# Designing a nanobody against L-threonylcarbamoyladenylate synthase

The target is L-threonylcarbamoyladenylate synthase from Candidatus Campbellbacteria, possibly a single domain of it, and the binder is a nanobody of 113 residues. Every structure and effect described here is computed from a model of the interface, not measured.

Target sequence: MYKHDKDIKSAVRTLKKGGVIVYPTDTVYGLGADATNIEGILRLCQIKERFNKPISIAVSDLEMAERYVKFSKLAEKIFQKFMPGAITMILPMKKFVPQTISMLSANTGMLGIRIPNNKISAEIVARLDSPITTSSANPRGGISSLSVEQAREQFVYKDPEMQPDFYLCGGIMQNGKPSTLVTVVRDKVEIIRQGAVAQEEIFSLST

Starting design: QVQLQESGGGLVQAGGSLRLSCAASGNNFSKSLMGWYRQAPGKEREFVAAINHRDGTMYADSVKGRFTISRDNAKNTVYLQMNSLKPEDTAVYYCASGRMKYWGQGTQVTVSS

Folding the sequences together gives this model.
Amino acid sequence: MYKHDKDIKSAVRTLKKGGVIVYPTDTVYGLGADATNIEGILRLCQIKERFNKPISIAVSDLEMAERYVKFSKLAEKIFQKFMPGAITMILPMKKFVPQTISMLSANTGMLGIRIPNNKISAEIVARLDSPITTSSANPRGGISSLSVEQAREQFVYKDPEMQPDFYLCGGIMQNGKPSTLVTVVRDKVEIIRQGAVAQEEIFSLST
Amino acid sequence: QVQLQESGGGLVQAGGSLRLSCAASGNNFSKSLMGWYRQAPGKEREFVAAINHRDGTMYADSVKGRFTISRDNAKNTVYLQMNSLKPEDTAVYYCASGRMKYWGQGTQVTVSS
């Protein structure tokens, strides 16, 4: 962790200024903005060309997640079993959240949350003390990036306003699969996207 | 450097409509994220609407369904069509560009009951 301290400080500084970072996770490289900073969210949506579509957030722990979303008993079981890890849960939002969080939900009243199993991303979120977005690190129509080089190759020919502001190298991601995306309503789970966590493991908690 | 000039503000009765304009000068208007913000007396400046270079839009919850942002790249102008105005919409409205780096002088909108 000391080895990355300067890079993490730079990433956090970039995020606080409303910038967008490329950062490592346990799945693919992410494209992160401070989820509570309107300038960052607008920049992220511009870079991804993704307006009016839900965008998930990375949180540091359950306490941070509970600032924004409500957990059912089933959602808590899934959280305890699989987070940190390659699962994203779409949960009902709390009534009083920052407007930027509401915008990330695309006004659905539901917000995707995860805790990536990656020390660098965890430290970024902890030092920022705010969630960050978890979009994949590529422009619209691009492919998921397993390295900062792959991400940079996809952005390098874009106009400056369409490029990330900071790249944090955390090595080459080994998995390549995105997180498994689920919704949890009361005692029922639905798989929206099958990813790195097998749906059978998730359904075992609901039965 | 980018210069922004808002116009179209004024006094209107609740339920009425106004159209704000923001004329931009400088490079890269057609590629810039443009936005509208507002500030009521004694309150912090708040986000209203944004439009990107591909006409993708984003709105604050308080104005969604009532306000429409649009742009005309040929005229280097961004617009805010404000319908169904409420007294709560009373504020100075500011146009912003380039990560909120460039701001106009503002135009007053007053909505009477």

Residues are numbered sequentially along each chain, without an antibody numbering scheme.

The starting design lies across a largely helical face of the target. Binder L33, F47, A50 and M58 cover a hydrophobic patch formed by target I38, L42, C45, F51 and M103. Around it, binder K31, R54 and R99 form salt bridges with target D159, E49 and D165, respectively. Each trial makes one swap in the running best, which at first is this design.

## Trial 1: L33D

Binder L33, in CDR1, rests against target L42 and F51. When L33D is compared with the running best for predicted binding, the advantage goes to the running best by a wide margin.

The variant cannot be placed confidently, so its contacts are unknown. A short, negative side chain probably covers L42 poorly and is costly to shield from water. Leucine stays.

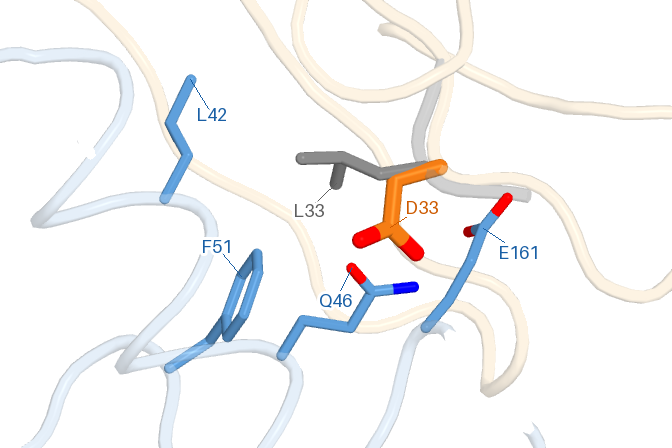
L33D laid onto the earlier design's pose near target L42, Q46, F51 and E161, with the old side chain gray, the new one orange and target residues blue. Dashes in these pictures mark polar contacts in a single prediction; the text follows the consensus of the predictions, so the two can differ.

## Trial 2: S32T

Binder S32, also in CDR1, only grazes target E161. S32T moves predicted binding in neither direction to any real extent.

Threonine grazes E161 too. Its extra methyl group apparently finds nothing useful to cover, and serine is retained.

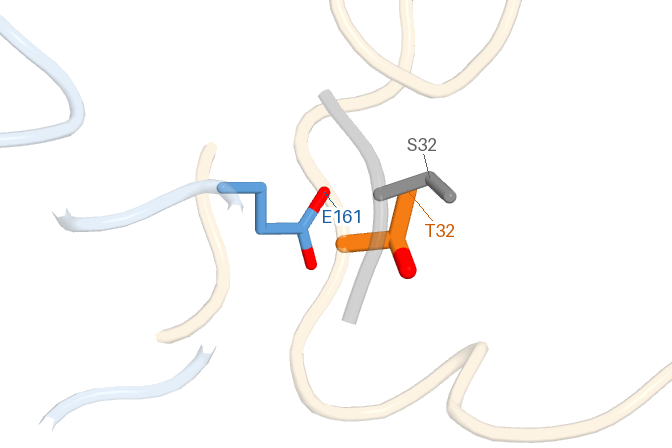
S32T beside target E161.

## Trial 3: S32R

The same serine, with its faint contact to target E161, now becomes arginine. S32R yields a binder expected to grip the target about as firmly as the running best.

Arginine does form a salt bridge with E161. At the edge of an interface, however, such a pair competes with water and restrains a flexible side chain, which may cancel its benefit. The swap is not kept.

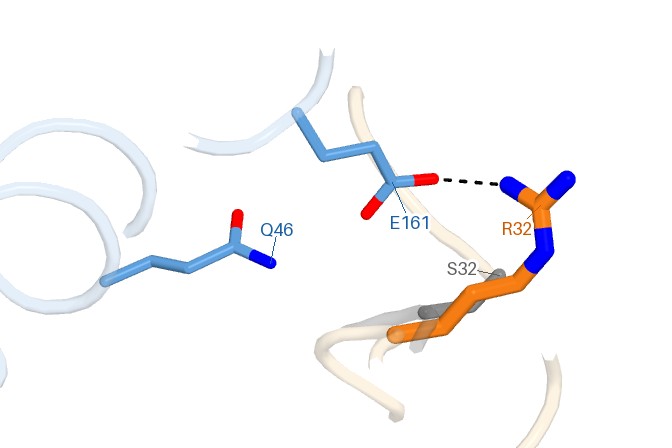
S32R with target Q46 and E161.

## Trial 4: G56I

Binder G56, in CDR2, makes only glancing contact with target F51. Between G56I and the running best, the predicted advantage lies with the running best.

Isoleucine settles against F51, and binder M58 gains contact with target L42, so the contacts do not explain the loss. Possibly the loop needs a backbone shape that glycine adopts more easily than a branched residue. Glycine stays.

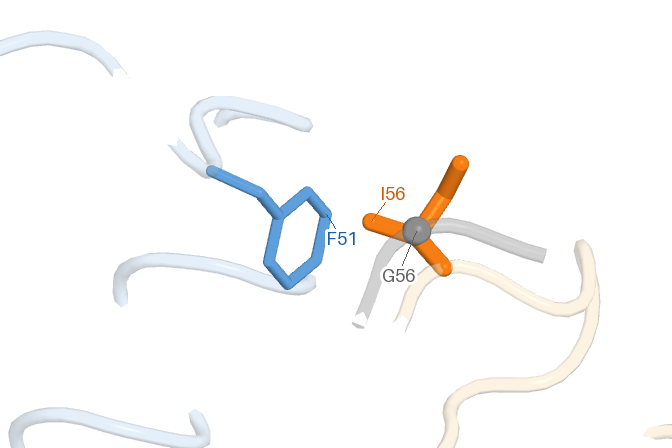
G56I next to target F51.

## Trial 5: M58S

Binder M58, in CDR2, lies against target C45, F51 and M103. With M58S, predicted binding heads sharply downward.

No reliable pose emerges. Serine is small and polar, and probably leaves bare the greasy surface that methionine covers. Methionine is retained.

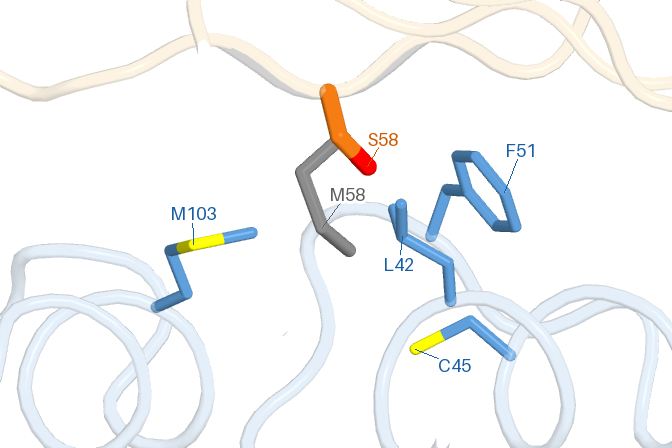
M58S laid onto the earlier design's pose, with target L42, C45, F51 and M103.

## Trial 6: L33F

Binder L33, touching target L42 and F51, is now exchanged for an aromatic residue. L33F yields a binder predicted to hold the target less firmly than the running best.

The placement is again too uncertain to read contacts from. Hydrophobic character alone seems insufficient here, perhaps because a broad, rigid ring fits poorly beside L42. The swap is dropped.

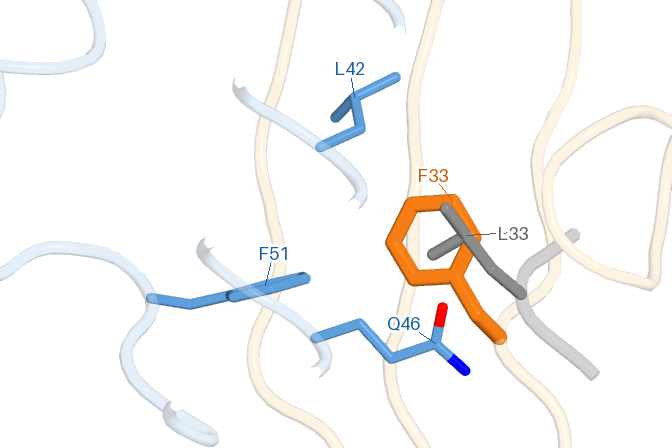
L33F with target L42, Q46 and F51.

## Trial 7: S32I

Binder S32, on the fringe of target E161, is given a hydrophobic side chain. In predicted binding, S32I and the running best roughly tie.

Isoleucine just brushes target Q46 and E161. Polar, charged and hydrophobic replacements have all made little difference, suggesting that this position contributes little. Serine remains.

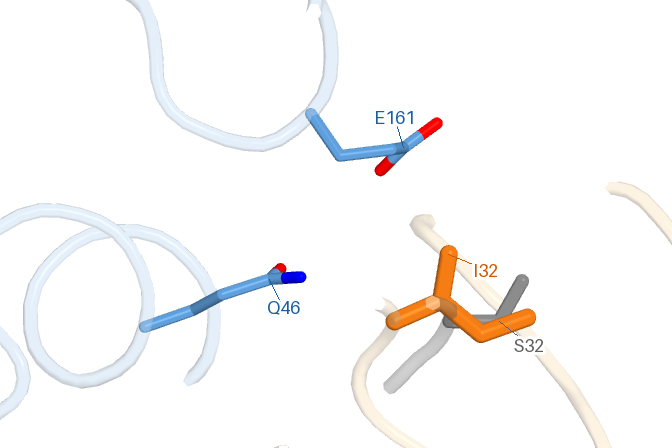
S32I near target Q46 and E161.

## Trial 8: M58F

Binder M58 spans target C45, F51 and M103. For M58F, the direction of predicted binding is downward.

Phenylalanine touches L42, C45 and M103 but no longer F51. Binder K31 gains a backbone hydrogen bond to target Q46, while binder F47 loses target M103 and binder N52 loses target F51. The ring seems to disturb neighbours that a flexible methionine accommodates. Methionine stays.

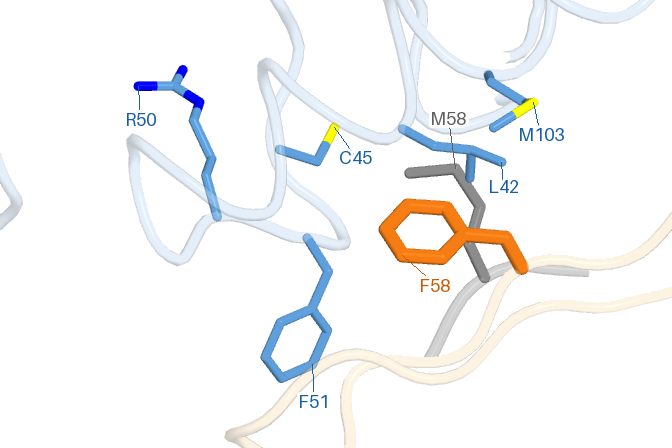
M58F among target L42, C45, R50, F51 and M103.

## Trial 9: N52D

Binder N52, in CDR2, sits against target F51. N52D yields a binder expected to grip the target far more firmly than the running best.

Aspartate still touches F51, and binder M58 gains contact with target L42, but these small changes do not account for so large an effect. The two side chains have nearly the same shape, so the negative charge may matter, perhaps by steadying a loop that also carries binder R54. N52D is carried forward into the running best.

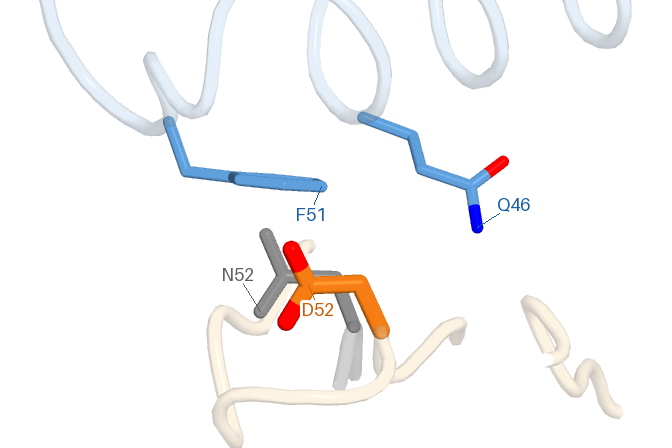
N52D with target Q46 and F51.

## Trial 10: R99Y

Binder R99, in CDR3, touches target E39 and R43 and forms a salt bridge with D165, although R43 shares its positive charge. Setting R99Y against the running best gives a large predicted advantage to the running best.

Tyrosine lies against target R43 and E161, and the bridge to D165 is gone. Binder L33 now touches target F51 and binder H53 hydrogen-bonds to target E49, but binder K31 and M58 lose their packing against target D159 and L42, respectively. Arginine's pairing with D165 probably outweighs any repulsion from R43, so R99 stays.

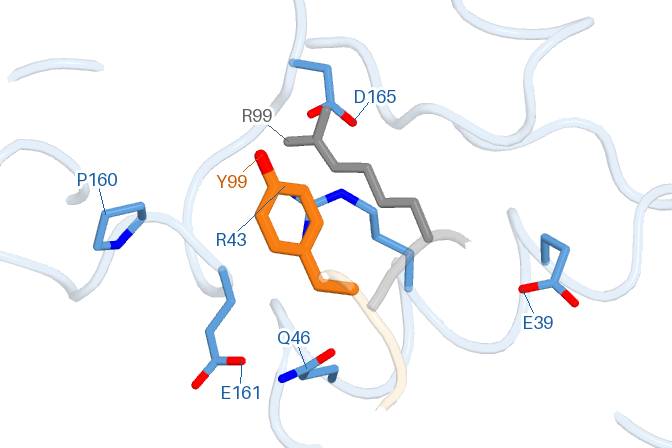
R99Y with target E39, R43, Q46, P160, E161 and D165.

## Trial 11: D52Q

Binder D52 rests against target F51. D52Q sends predicted binding downward.

Glutamine reaches both Q46 and F51 on the target. Binder Y37 gains a hydrogen bond to target E39, while binder K31 loses its packing against target D159. Like asparagine, glutamine is neutral, so the missing charge is a plausible cause, though its extra length may also count. Aspartate is retained.

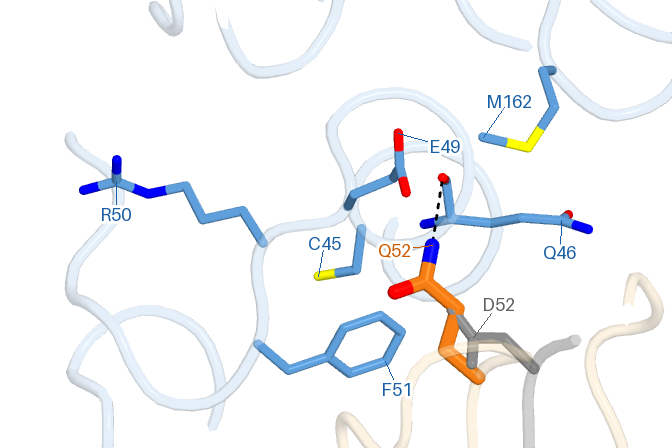
D52Q with target C45, Q46, E49, R50, F51 and M162.

## Trial 12: L33R

In the running best, binder L33 contacts target L42. L33R yields a binder predicted to grip the target more firmly.

Arginine keeps the L42 contact and adds a salt bridge with target E39 and a hydrogen bond to target Q46. Its flexible carbon chain can probably stand in for leucine while its charged tip reaches polar partners, a combination that neither aspartate nor phenylalanine offers.

The surroundings shift as well. Binder F47 gains a backbone hydrogen bond to target Q99, binder H53 gains a hydrogen bond to target D159, and binder M100 reaches target I38. Binder K31 loses its bridge to D159, and binder D52 leaves target F51. L33R joins N52D in the running best.

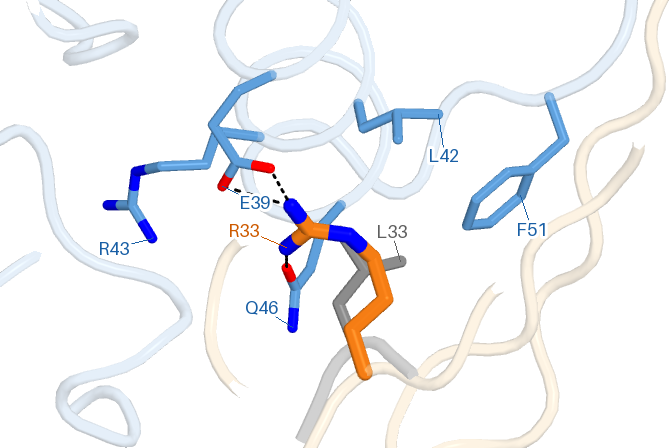
L33R with target E39, L42, R43, Q46 and F51.

## Trial 13: M58F

This swap returns in a new setting, where binder M58 touches target L42, C45 and F51. Between M58F and the running best, predicted binding favors the running best.

Phenylalanine keeps those contacts and adds target Q46, so lost contacts cannot be the explanation. Having fared worse in both settings, the rigid ring probably matches this surface less well than methionine, which stays.

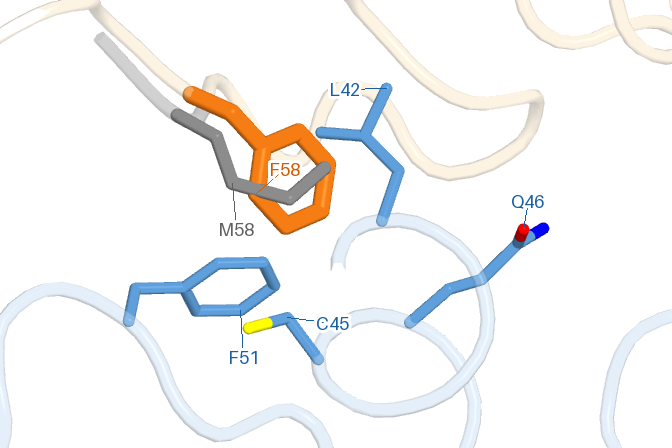
M58F with target L42, C45, Q46 and F51.

## Trial 14: R54K

Binder R54, in CDR2, forms a salt bridge with target E49, touches M162 and lies near the like charge of R140. R54K leaves predicted binding essentially level.

Lysine preserves the bridge and the M162 contact, and is no longer close to R140. Either long, positive side chain appears to serve, and moving away from R140 brings no evident benefit. Arginine is retained.

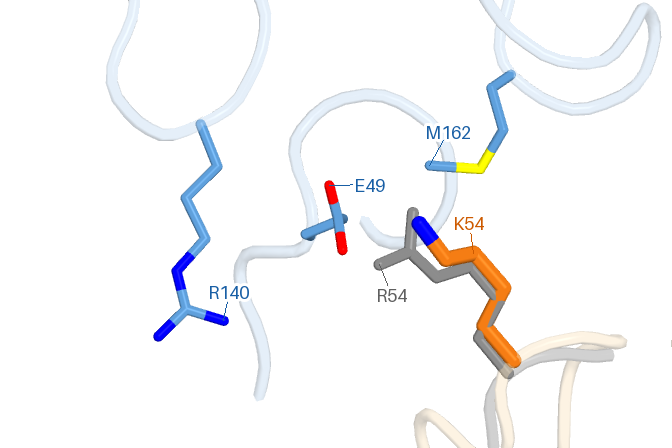
R54K with target E49, R140 and M162.

## Trial 15: D52N

Binder D52 now sits against target Q46, and this swap restores the original asparagine. D52N yields a binder expected to hold the target less firmly than the running best.

Asparagine also touches Q46. Binder R54 gains a salt bridge with target D159, but binder H53 loses a hydrogen bond to Q46. Aspartate is thus favored with either leucine or arginine at position 33. Its charge may help organize the binder's loops, since it forms no salt bridge with the target. D52 stays.

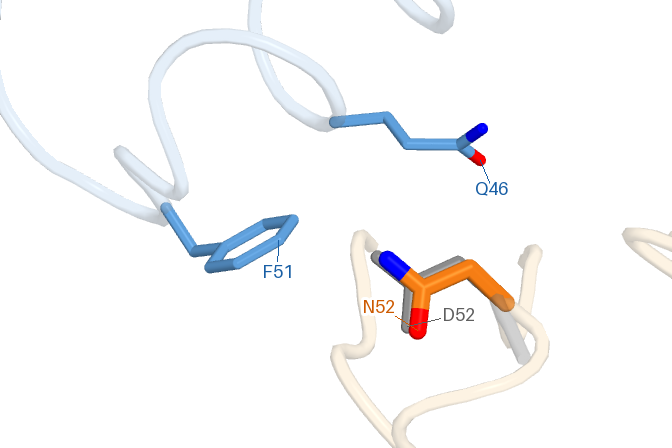
D52N near target Q46 and F51.

## Trial 16: K31N

Binder K31, in CDR1, now only skims target E161. K31N against the running best is about a tie in predicted binding.

Asparagine skims E161 in the same way. The lysine's bridge to target D159 already disappeared with L33R, so there is probably little left to lose. The swap is not kept.

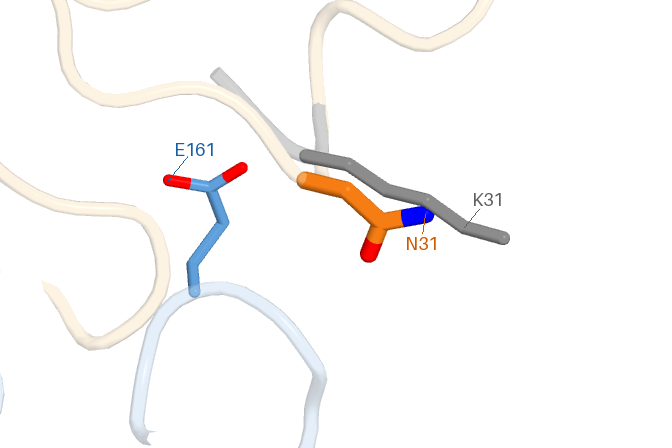
K31N beside target E161.

## The final design

The best design overall is L33R/N52D. Its modelled interface is confident, and its predicted binding is far better than that of the starting design.

Final sequence: QVQLQESGGGLVQAGGSLRLSCAASGNNFSKSRMGWYRQAPGKEREFVAAIDHRDGTMYADSVKGRFTISRDNAKNTVYLQMNSLKPEDTAVYYCASGRMKYWGQGTQVTVSS

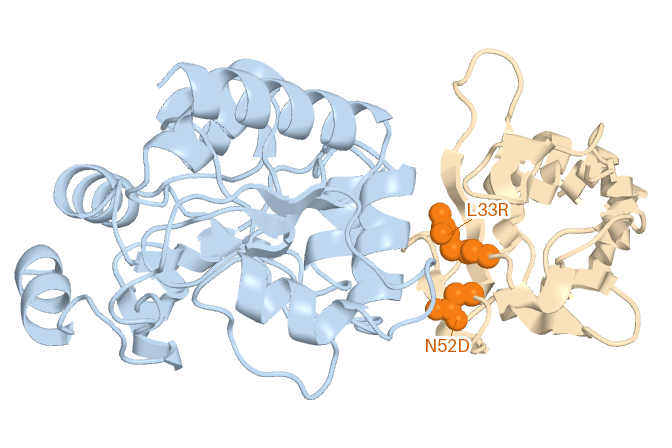
The whole final complex, with the target pale blue, the binder pale orange and the side chains changed by L33R/N52D as orange spheres.

## What this target wants from a binder

The predictions favor close coverage of the hydrophobic patch around target L42, with charged partners along its border. Binder position 58 suits a flexible, hydrophobic methionine lying over target L42, C45 and F51. Position 33 suits arginine, which covers L42 while reaching target E39 and Q46. Binder F47, A50 and M100 complete the coverage, although they were never varied.

At the border, the predictions favor aspartate at binder position 52, arginine at 99 facing target D165, and either arginine or lysine at 54 facing target E49. Position 32 tolerates varied side chains, and position 31 accepts asparagine once R33 is present.

The predictions argue against phenylalanine at 33 or 58, aspartate at 33, serine at 58, neutral amides at 52, isoleucine in place of G56 and tyrosine at 99. Added contacts alone are a poor guide here, since several swaps gain them without improving predicted binding.